Mutating a nanobody against a DUF433 domain-containing protein

The target is a DUF433 domain-containing protein from the FCB group: MNATCDHIQFDEQGIPFIAGTKIKVVEIIVEYLAYAWSPEEIHFQHPNLSLGQIHTALAYYWDNQEKMDAEIKNRIEKIDKLNNKHSNLKLNKKFSFEKTS

The starting binder is this nanobody, numbered sequentially along its chain: QVQLQESGGGLVQPGGSLRLSCAASGRTYGSLYNSWFRQAPGKEREFVATAFRSGGRAFYADSVQGRFTVSRDNAKNTVYLQMNSLKPEDTAVYYCAIGILDSDGKYTEYWGQGTQVTVSS

Structure prediction before any mutation:
Amino acid sequence: MNATCDHIQFDEQGIPFIAGTKIKVVEIIVEYLAYAWSPEEIHFQHPNLSLGQIHTALAYYWDNQEKMDAEIKNRIEKIDKLNNKHSNLKLNKKFSFEKTS
Amino acid sequence: QVQLQESGGGLVQPGGSLRLSCAASGRTYGSLYNSWFRQAPGKEREFVATAFRSGGRAFYADSVQGRFTVSRDNAKNTVYLQMNSLKPEDTAVYYCAIGILDSDGKYTEYWGQGTQVTVSS
């Protein structure tokens, strides 16, 4: 019997990620918010993650919703600021291929 | 690739309302969210609002909370920004963006050309 599950760890900046992976909790949550996926659909889309890891990530989100929502907003704002610094021509931003993940 | 076109901008008096539209064409499946940004003369571009594809969540800048509402019409591939109680400080070019997580797991944003909103007495 295991009374605790240690599926979420935190990096040096305090950002939660799924233990044993490089996947941040926020990355799963963005897809969850975008598609309203069930845990089973998240598992189908991320076969390297267990249902336990997925359920823990979702539980972490709802238990920390205000903080997680702020982190999602910050990631969206950060992507825009990086794009803005590299281009003065707004019309030429129709295609963006890569961000540092 | 995705092309975005904003519309609905114009001149409005303080306290008035406008509804901006952002029509998407091209590869829109796989989108995660749509965002609105704005840039006033002499200022850096700033975040305004985000709507997620499912329609369950929306995020707003503090300066527009309670006055602006973002929504989607999936049948038209169109995102809207309803702007109420407009103030002179809302004057800016408003840009629509779409965030996509591609098959390589990388985030990509596509941007429209912008639409001018002027709030002036």

All structures and effects described here come from computational prediction, and none has been measured.

The first variant combines G30I in CDR1 with F52L in CDR2. The G30 backbone hydrogen-bonds to target Y35, and F52 rests against target L33 and A34. With both mutations, the predicted complex seems far more loosely bound. No reliable pose emerges, so either losing glycine's flexibility or losing the aromatic ring could be responsible.

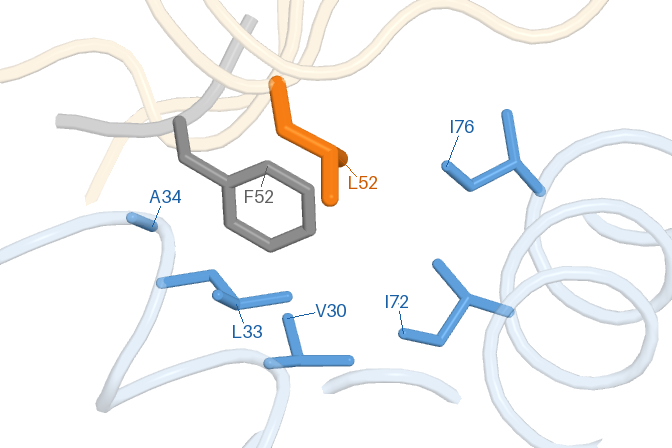
F52L near target L33, A34 and I76, with the old side chain gray, the new one orange and target residues blue. Each close-up shows one of several predicted models, with close polar atoms joined by dashes; the description keeps to bonds found in a majority of the models.

The next variant makes S31H and S35R in CDR1, R53K in CDR2 and K106N in CDR3. On the target, S31 bonds through its backbone to Y35, S35 grazes I76, R53 lies against A34 and Y35, and K106 brushes F97 and E98. This binder is predicted to underperform the starting design. H31 keeps its bond, K53 retains only Y35, and N106 has no steady partner. As the pose shifts, R35 forms a salt bridge with target D80 while framework R45 loses its own, so the new bridge may merely replace an old one.

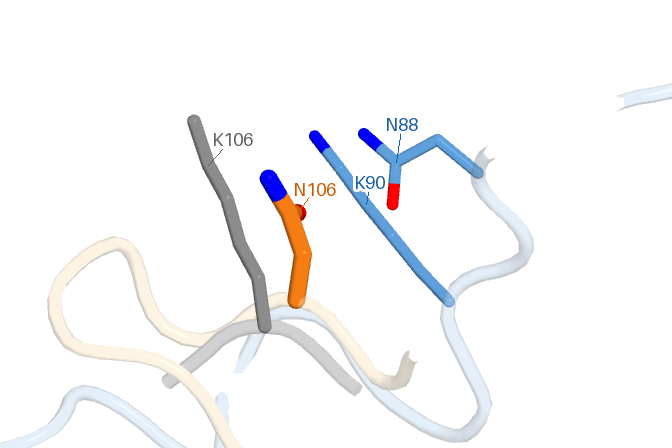
K106N near target N88 and K90, with the old binder laid onto the new pose.

Y33F removes the hydroxyl from a CDR1 ring that leans on target I76. The mutation has a neutral influence on predicted binding and is set aside. F33 adds target V30, but the pose moves and framework W111 leaves target D80, perhaps cancelling the gain.

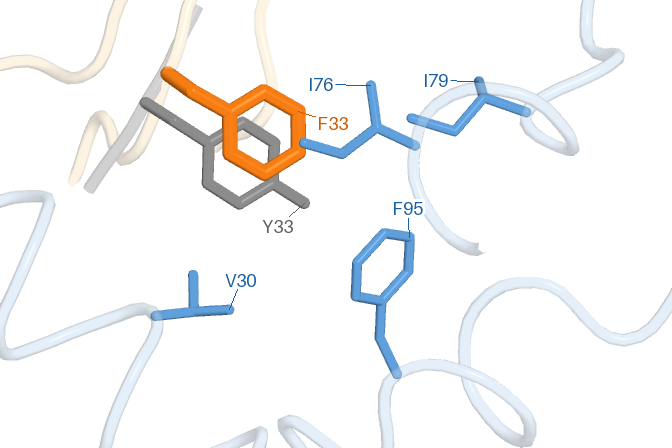
Y33F among target V30, I76, I79 and F95.

R57K changes a CDR2 residue that touches target L33 and forms a salt bridge with D69. The modelled complex seems more tightly bound, making this the best design so far. Lysine keeps both interactions, so the contacts do not explain the gain.

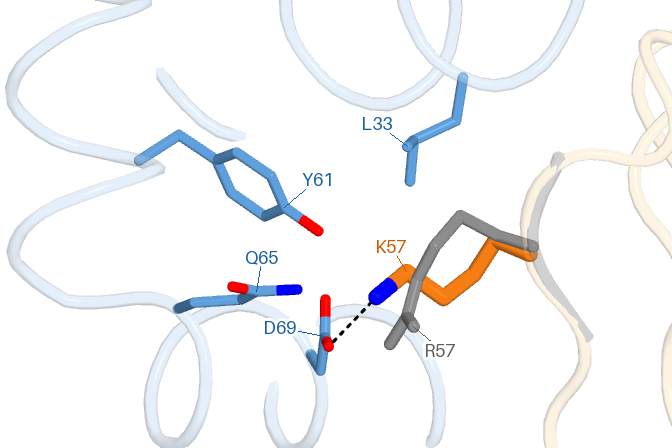
R57K beside target L33 and D69.

K106S and E109T both alter CDR3. Here K106 has no steady partner, while E109 touches target I79 and hydrogen-bonds to N83. The binder is expected to outbind the best design so far, and both mutations are kept. S106 stays free, and T109 retains only the N83 bond. Shedding charges that make no salt bridge may help, but neither mutation is tested alone.

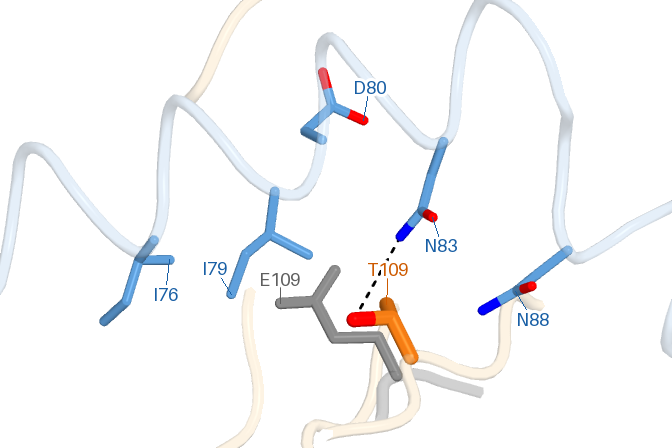
E109T near target I79, D80 and N83.

Y33M and K57L replace the ring on target I76 and the lysine paired with target D69. Together they strongly disfavor predicted binding, and the pose becomes uncertain. Leucine cannot form a salt bridge and methionine lacks a flat ring; either loss could matter.

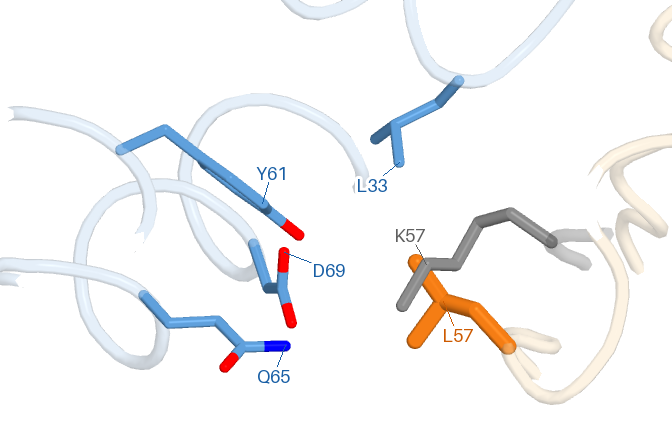
K57L beside target L33 and D69.

F59A trims a CDR2 ring that covers target D69, I72, K73 and I76. The predicted complex seems much more loosely bound, with no dependable pose. This single change suggests that a large side chain is needed against this helix, where alanine would leave a gap.

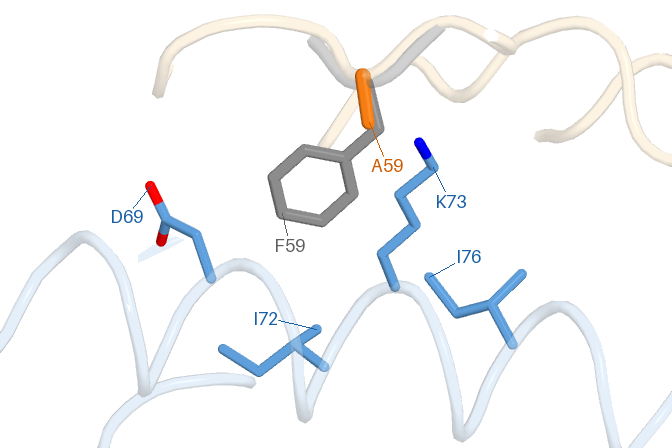
F59A facing target D69, I72, K73 and I76, with the variant laid onto the earlier pose.

S35Q lengthens a serine that only grazes target I76. The binder is predicted to underperform the best design so far. Q35 hydrogen-bonds to the I76 backbone, but the pose shifts and binder W111 trades target D80 for L91. Arginine here also accompanied a shift, hinting that there is little room.

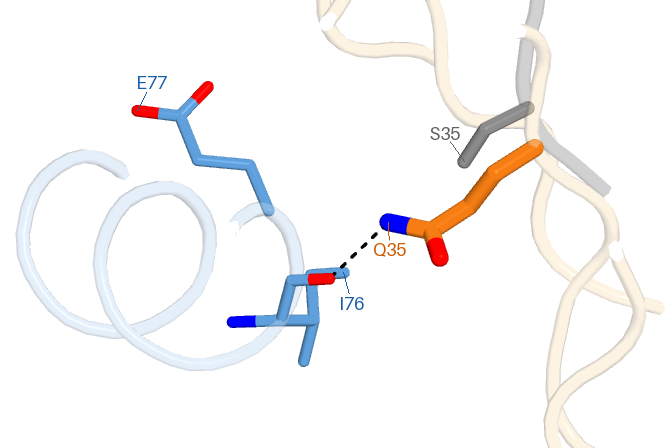
S35Q beside target I76 and E77.

Y33D and F52Y come with Y107L and Y110R in CDR3. On the target, Y33 contacts I76, F52 contacts L33 and A34, Y107 skims V30, and Y110 has no steady partner. The set heavily disfavors computed binding and yields no trustworthy pose. A charge against nonpolar I76 is a plausible culprit, though the effects cannot be separated.

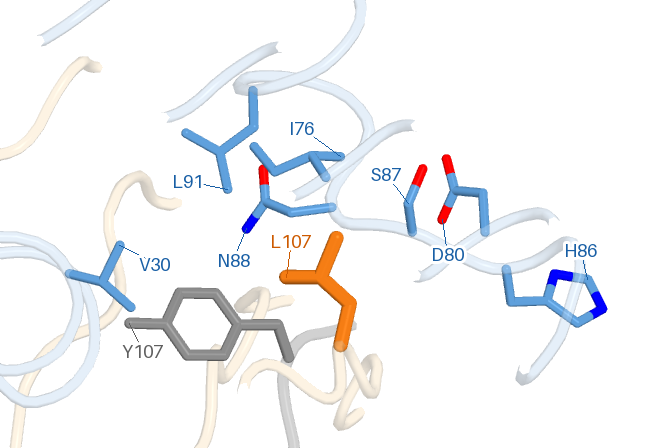
Y107L with target residues including V30, I76 and L91.

L32F in CDR1 is paired with L101H in CDR3. L32 nestles against target V30, A34 and Y35, while L101 just reaches E31. The modelled complex seems more loosely bound. H101 only brushes E31 and Y35, F32 loses Y35, and the pose shifts, drawing binder R53 off target A34. The ring may fit this spot less well than leucine.

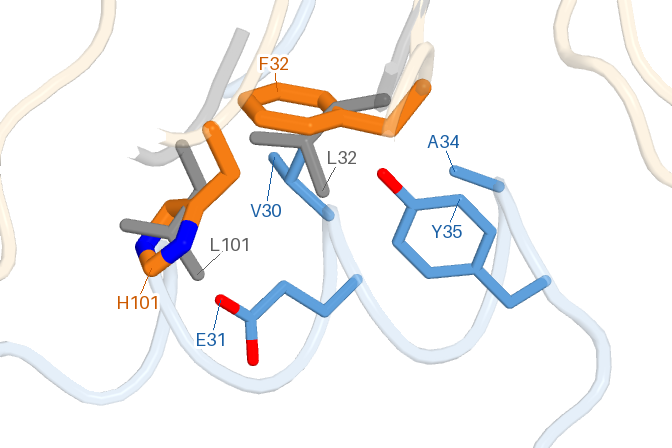
L32F and L101H near target V30, E31, A34 and Y35.

Y33F returns, now alongside K57, S106 and T109, with the tyrosine still on target I76. The binder is expected to outbind the best design so far, and F33 is kept. It touches target I76, I79 and F97, a nonpolar cluster that may suit a ring without a hydroxyl. The same mutation was neutral earlier, so its value appears to depend on the surrounding design.

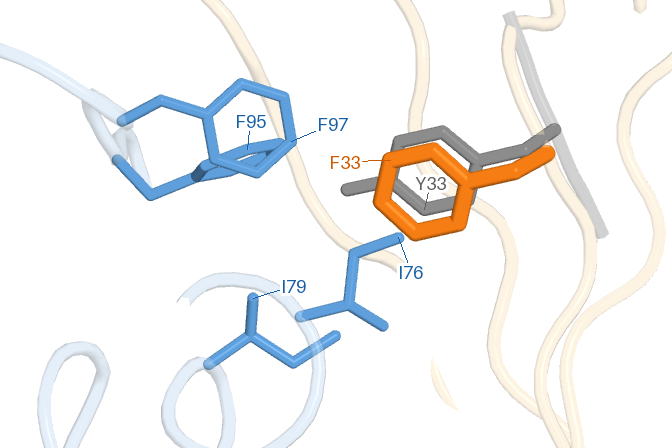
Y33F among target I76, I79, F95 and F97.

G30N and S31D change neighbors whose backbones both hydrogen-bond to target Y35. Their influence on predicted binding is neutral, and they are set aside. N30 keeps its bond, while D31 only skims target A34 and Y35. These positions seem to tolerate small polar side chains.

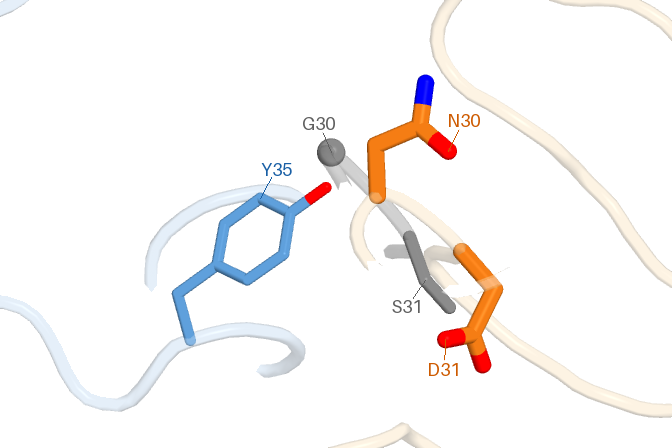
G30N and S31D beside target Y35.

The next variant combines F52I, F59W, Y107P and T109N. On the target, F52 touches L33, A34 and I76, F59 spans D69 to I76, Y107 meets F95, and T109 meets I79. The predicted complex seems more loosely bound. In a shifted pose, I52 and W59 both lose I76, P107 moves to target R75 and K78, and the N109 backbone bonds to target D80, which binder F37 and R45 release. Poorer coverage of I76 may contribute.

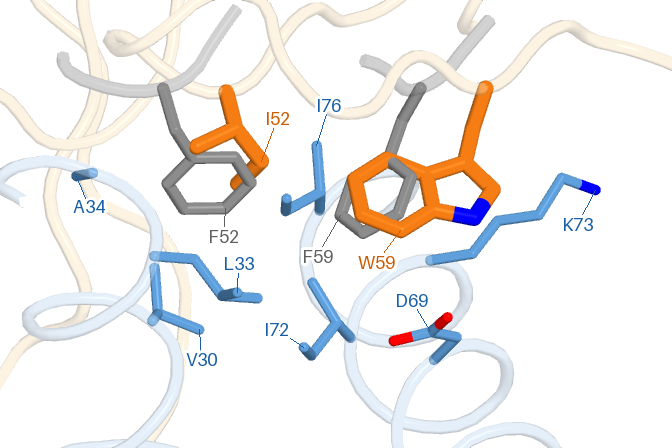
F52I and F59W near target L33, A34, I72 and I76.

G30N and F59W are now joined by A58L in CDR2 and L101K. G30 bonds to target Y35, A58 has no steady partner, F59 covers its helical patch, and L101 touches target E31. This binder is predicted to outbind the best design so far, and all four mutations are kept. N30 and W59 preserve the old contacts, L58 stays free, and K101 adds a salt bridge to E31, although binder R45 loses its bridge to target D80. The new charge pair is an appealing explanation, but no variant isolates it.

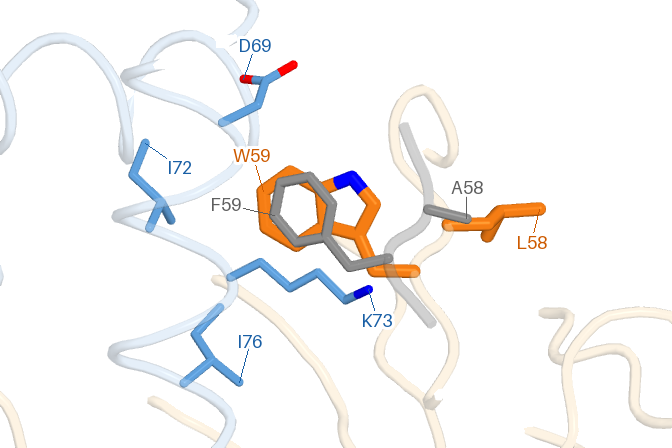
F59W and A58L near target D69, I72, K73 and I76.

Y29D in CDR1 comes with K57R, W59F and T109L. On the target, Y29 grazes Y35, K57 pairs with D69, W59 covers D69 to I76, and T109 touches I79. The combination disfavors computed binding. D29 has no steady partner, F59 and L109 keep the old contacts, and R57 adds a hydrogen bond to target Y61, while binder F37 and W111 lose target I79. Undoing the helpful R57K may be part of the cost.

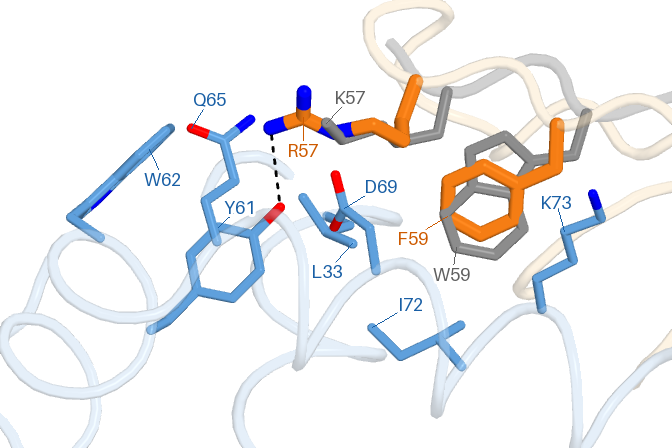
K57R and W59F near target L33, Y61, D69 and I72.

L32N puts a polar amide in place of a leucine touching target V30, E31, A34 and Y35. The modelled complex seems more loosely bound. N32 keeps only A34, and binder S31 loses its bond to Y35. K101 gains a salt bridge with target E27, but this apparently cannot make up for the lost nonpolar packing.

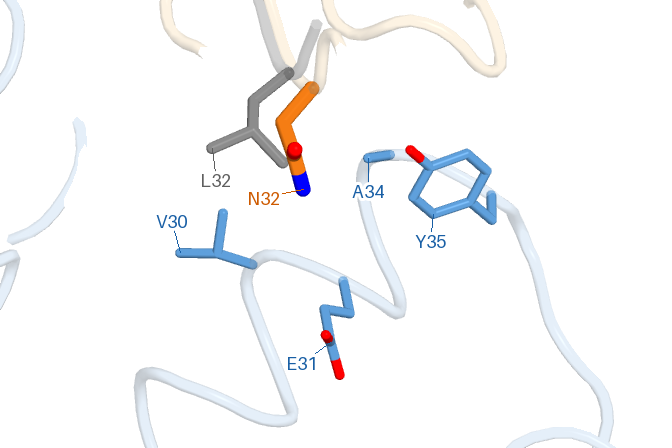
L32N among target V30, E31, A34 and Y35.

F33L is paired with S54I in CDR2. F33 touches target I76 and F95, while S54 hydrogen-bonds to the backbones of target L33 and A34. The binder is predicted to fall far short of the best design so far. L33 of the binder keeps only I76. I54 retains the backbone bond to A34 and touches Y35, but has no hydroxyl for target L33. Binder G55 gains backbone bonds while F52 loses target I76 and R53 loses target A34 and Y35, suggesting a costly loop rearrangement.

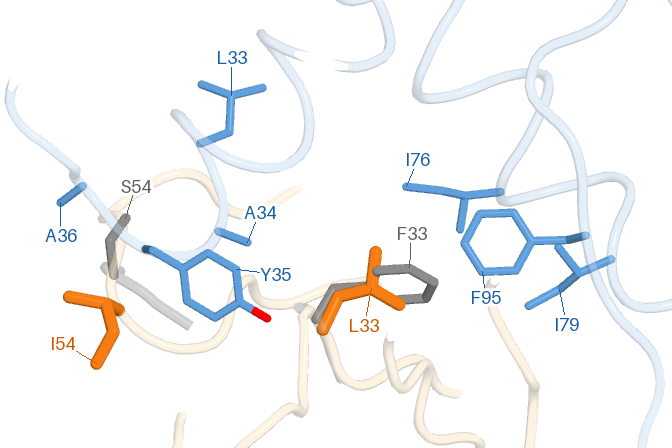
S54I and F33L near target L33, A34, Y35 and I76.

S31D is tried alone, at the serine whose backbone bonds to target Y35. Its influence on predicted binding is neutral, and it is not kept. D31 preserves the bond, as one might expect when the main chain does the work.

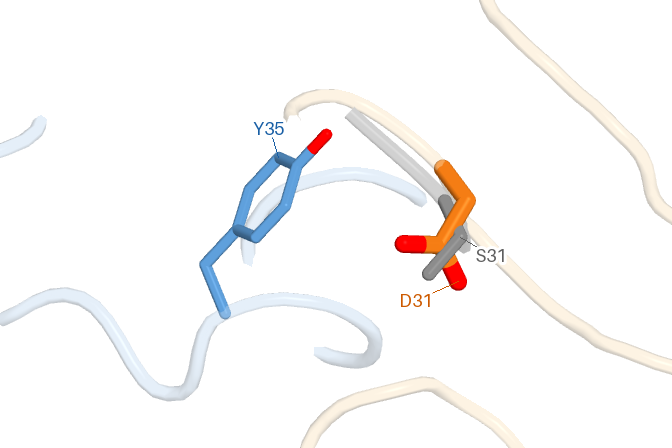
S31D beside target Y35.

The best design overall carries G30N, Y33F, R57K, A58L, F59W, L101K, K106S and E109T. It has a confidently modelled interface and is predicted to bind far better than the start.

Its sequence is: QVQLQESGGGLVQPGGSLRLSCAASGRTYNSLFNSWFRQAPGKEREFVATAFRSGGKLWYADSVQGRFTVSRDNAKNTVYLQMNSLKPEDTAVYYCAIGIKDSDGSYTTYWGQGTQVTVSS

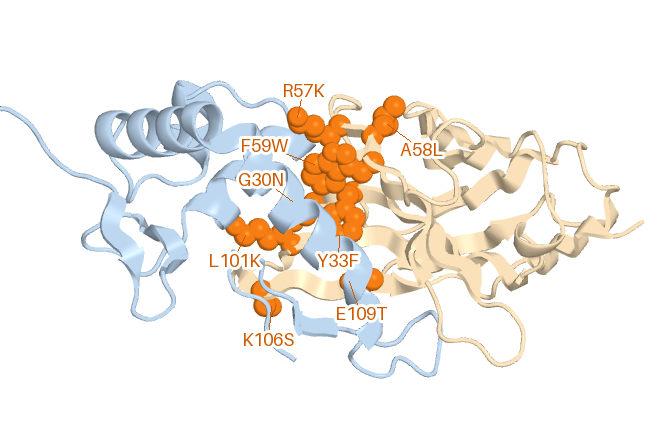
The final complex, with the target pale blue, the binder pale orange and side chains that differ from the start as orange spheres.

The predictions favor a binder that covers the target's nonpolar helical surfaces. Leucine at binder position 32 suits target V30, A34 and Y35. Phenylalanines at 33 and 52 and a large aromatic at 59 surround target I76, with 52 also reaching L33 and A34, and 59 covering I72 and K73. Framework F37, R45, F47 and W111 extend the interface over target E77, I79 and D80.

Among polar contacts, the predictions favor lysine at binder position 57 opposite target D69 and, less certainly, lysine at 101 opposite E31 and serine at 54 against the backbone of L33 and A34. Binder positions 30 and 31 hold target Y35 through their backbones and accept some polar substitutions.

The changes to avoid are alanine at binder position 59, asparagine at 32 and a long side chain at 35. Removing the rings at 33 or 52 also looks risky, though that evidence comes only from combined mutations. An added hydrogen bond or salt bridge is a poor guide to predicted binding when existing packing is lost with it.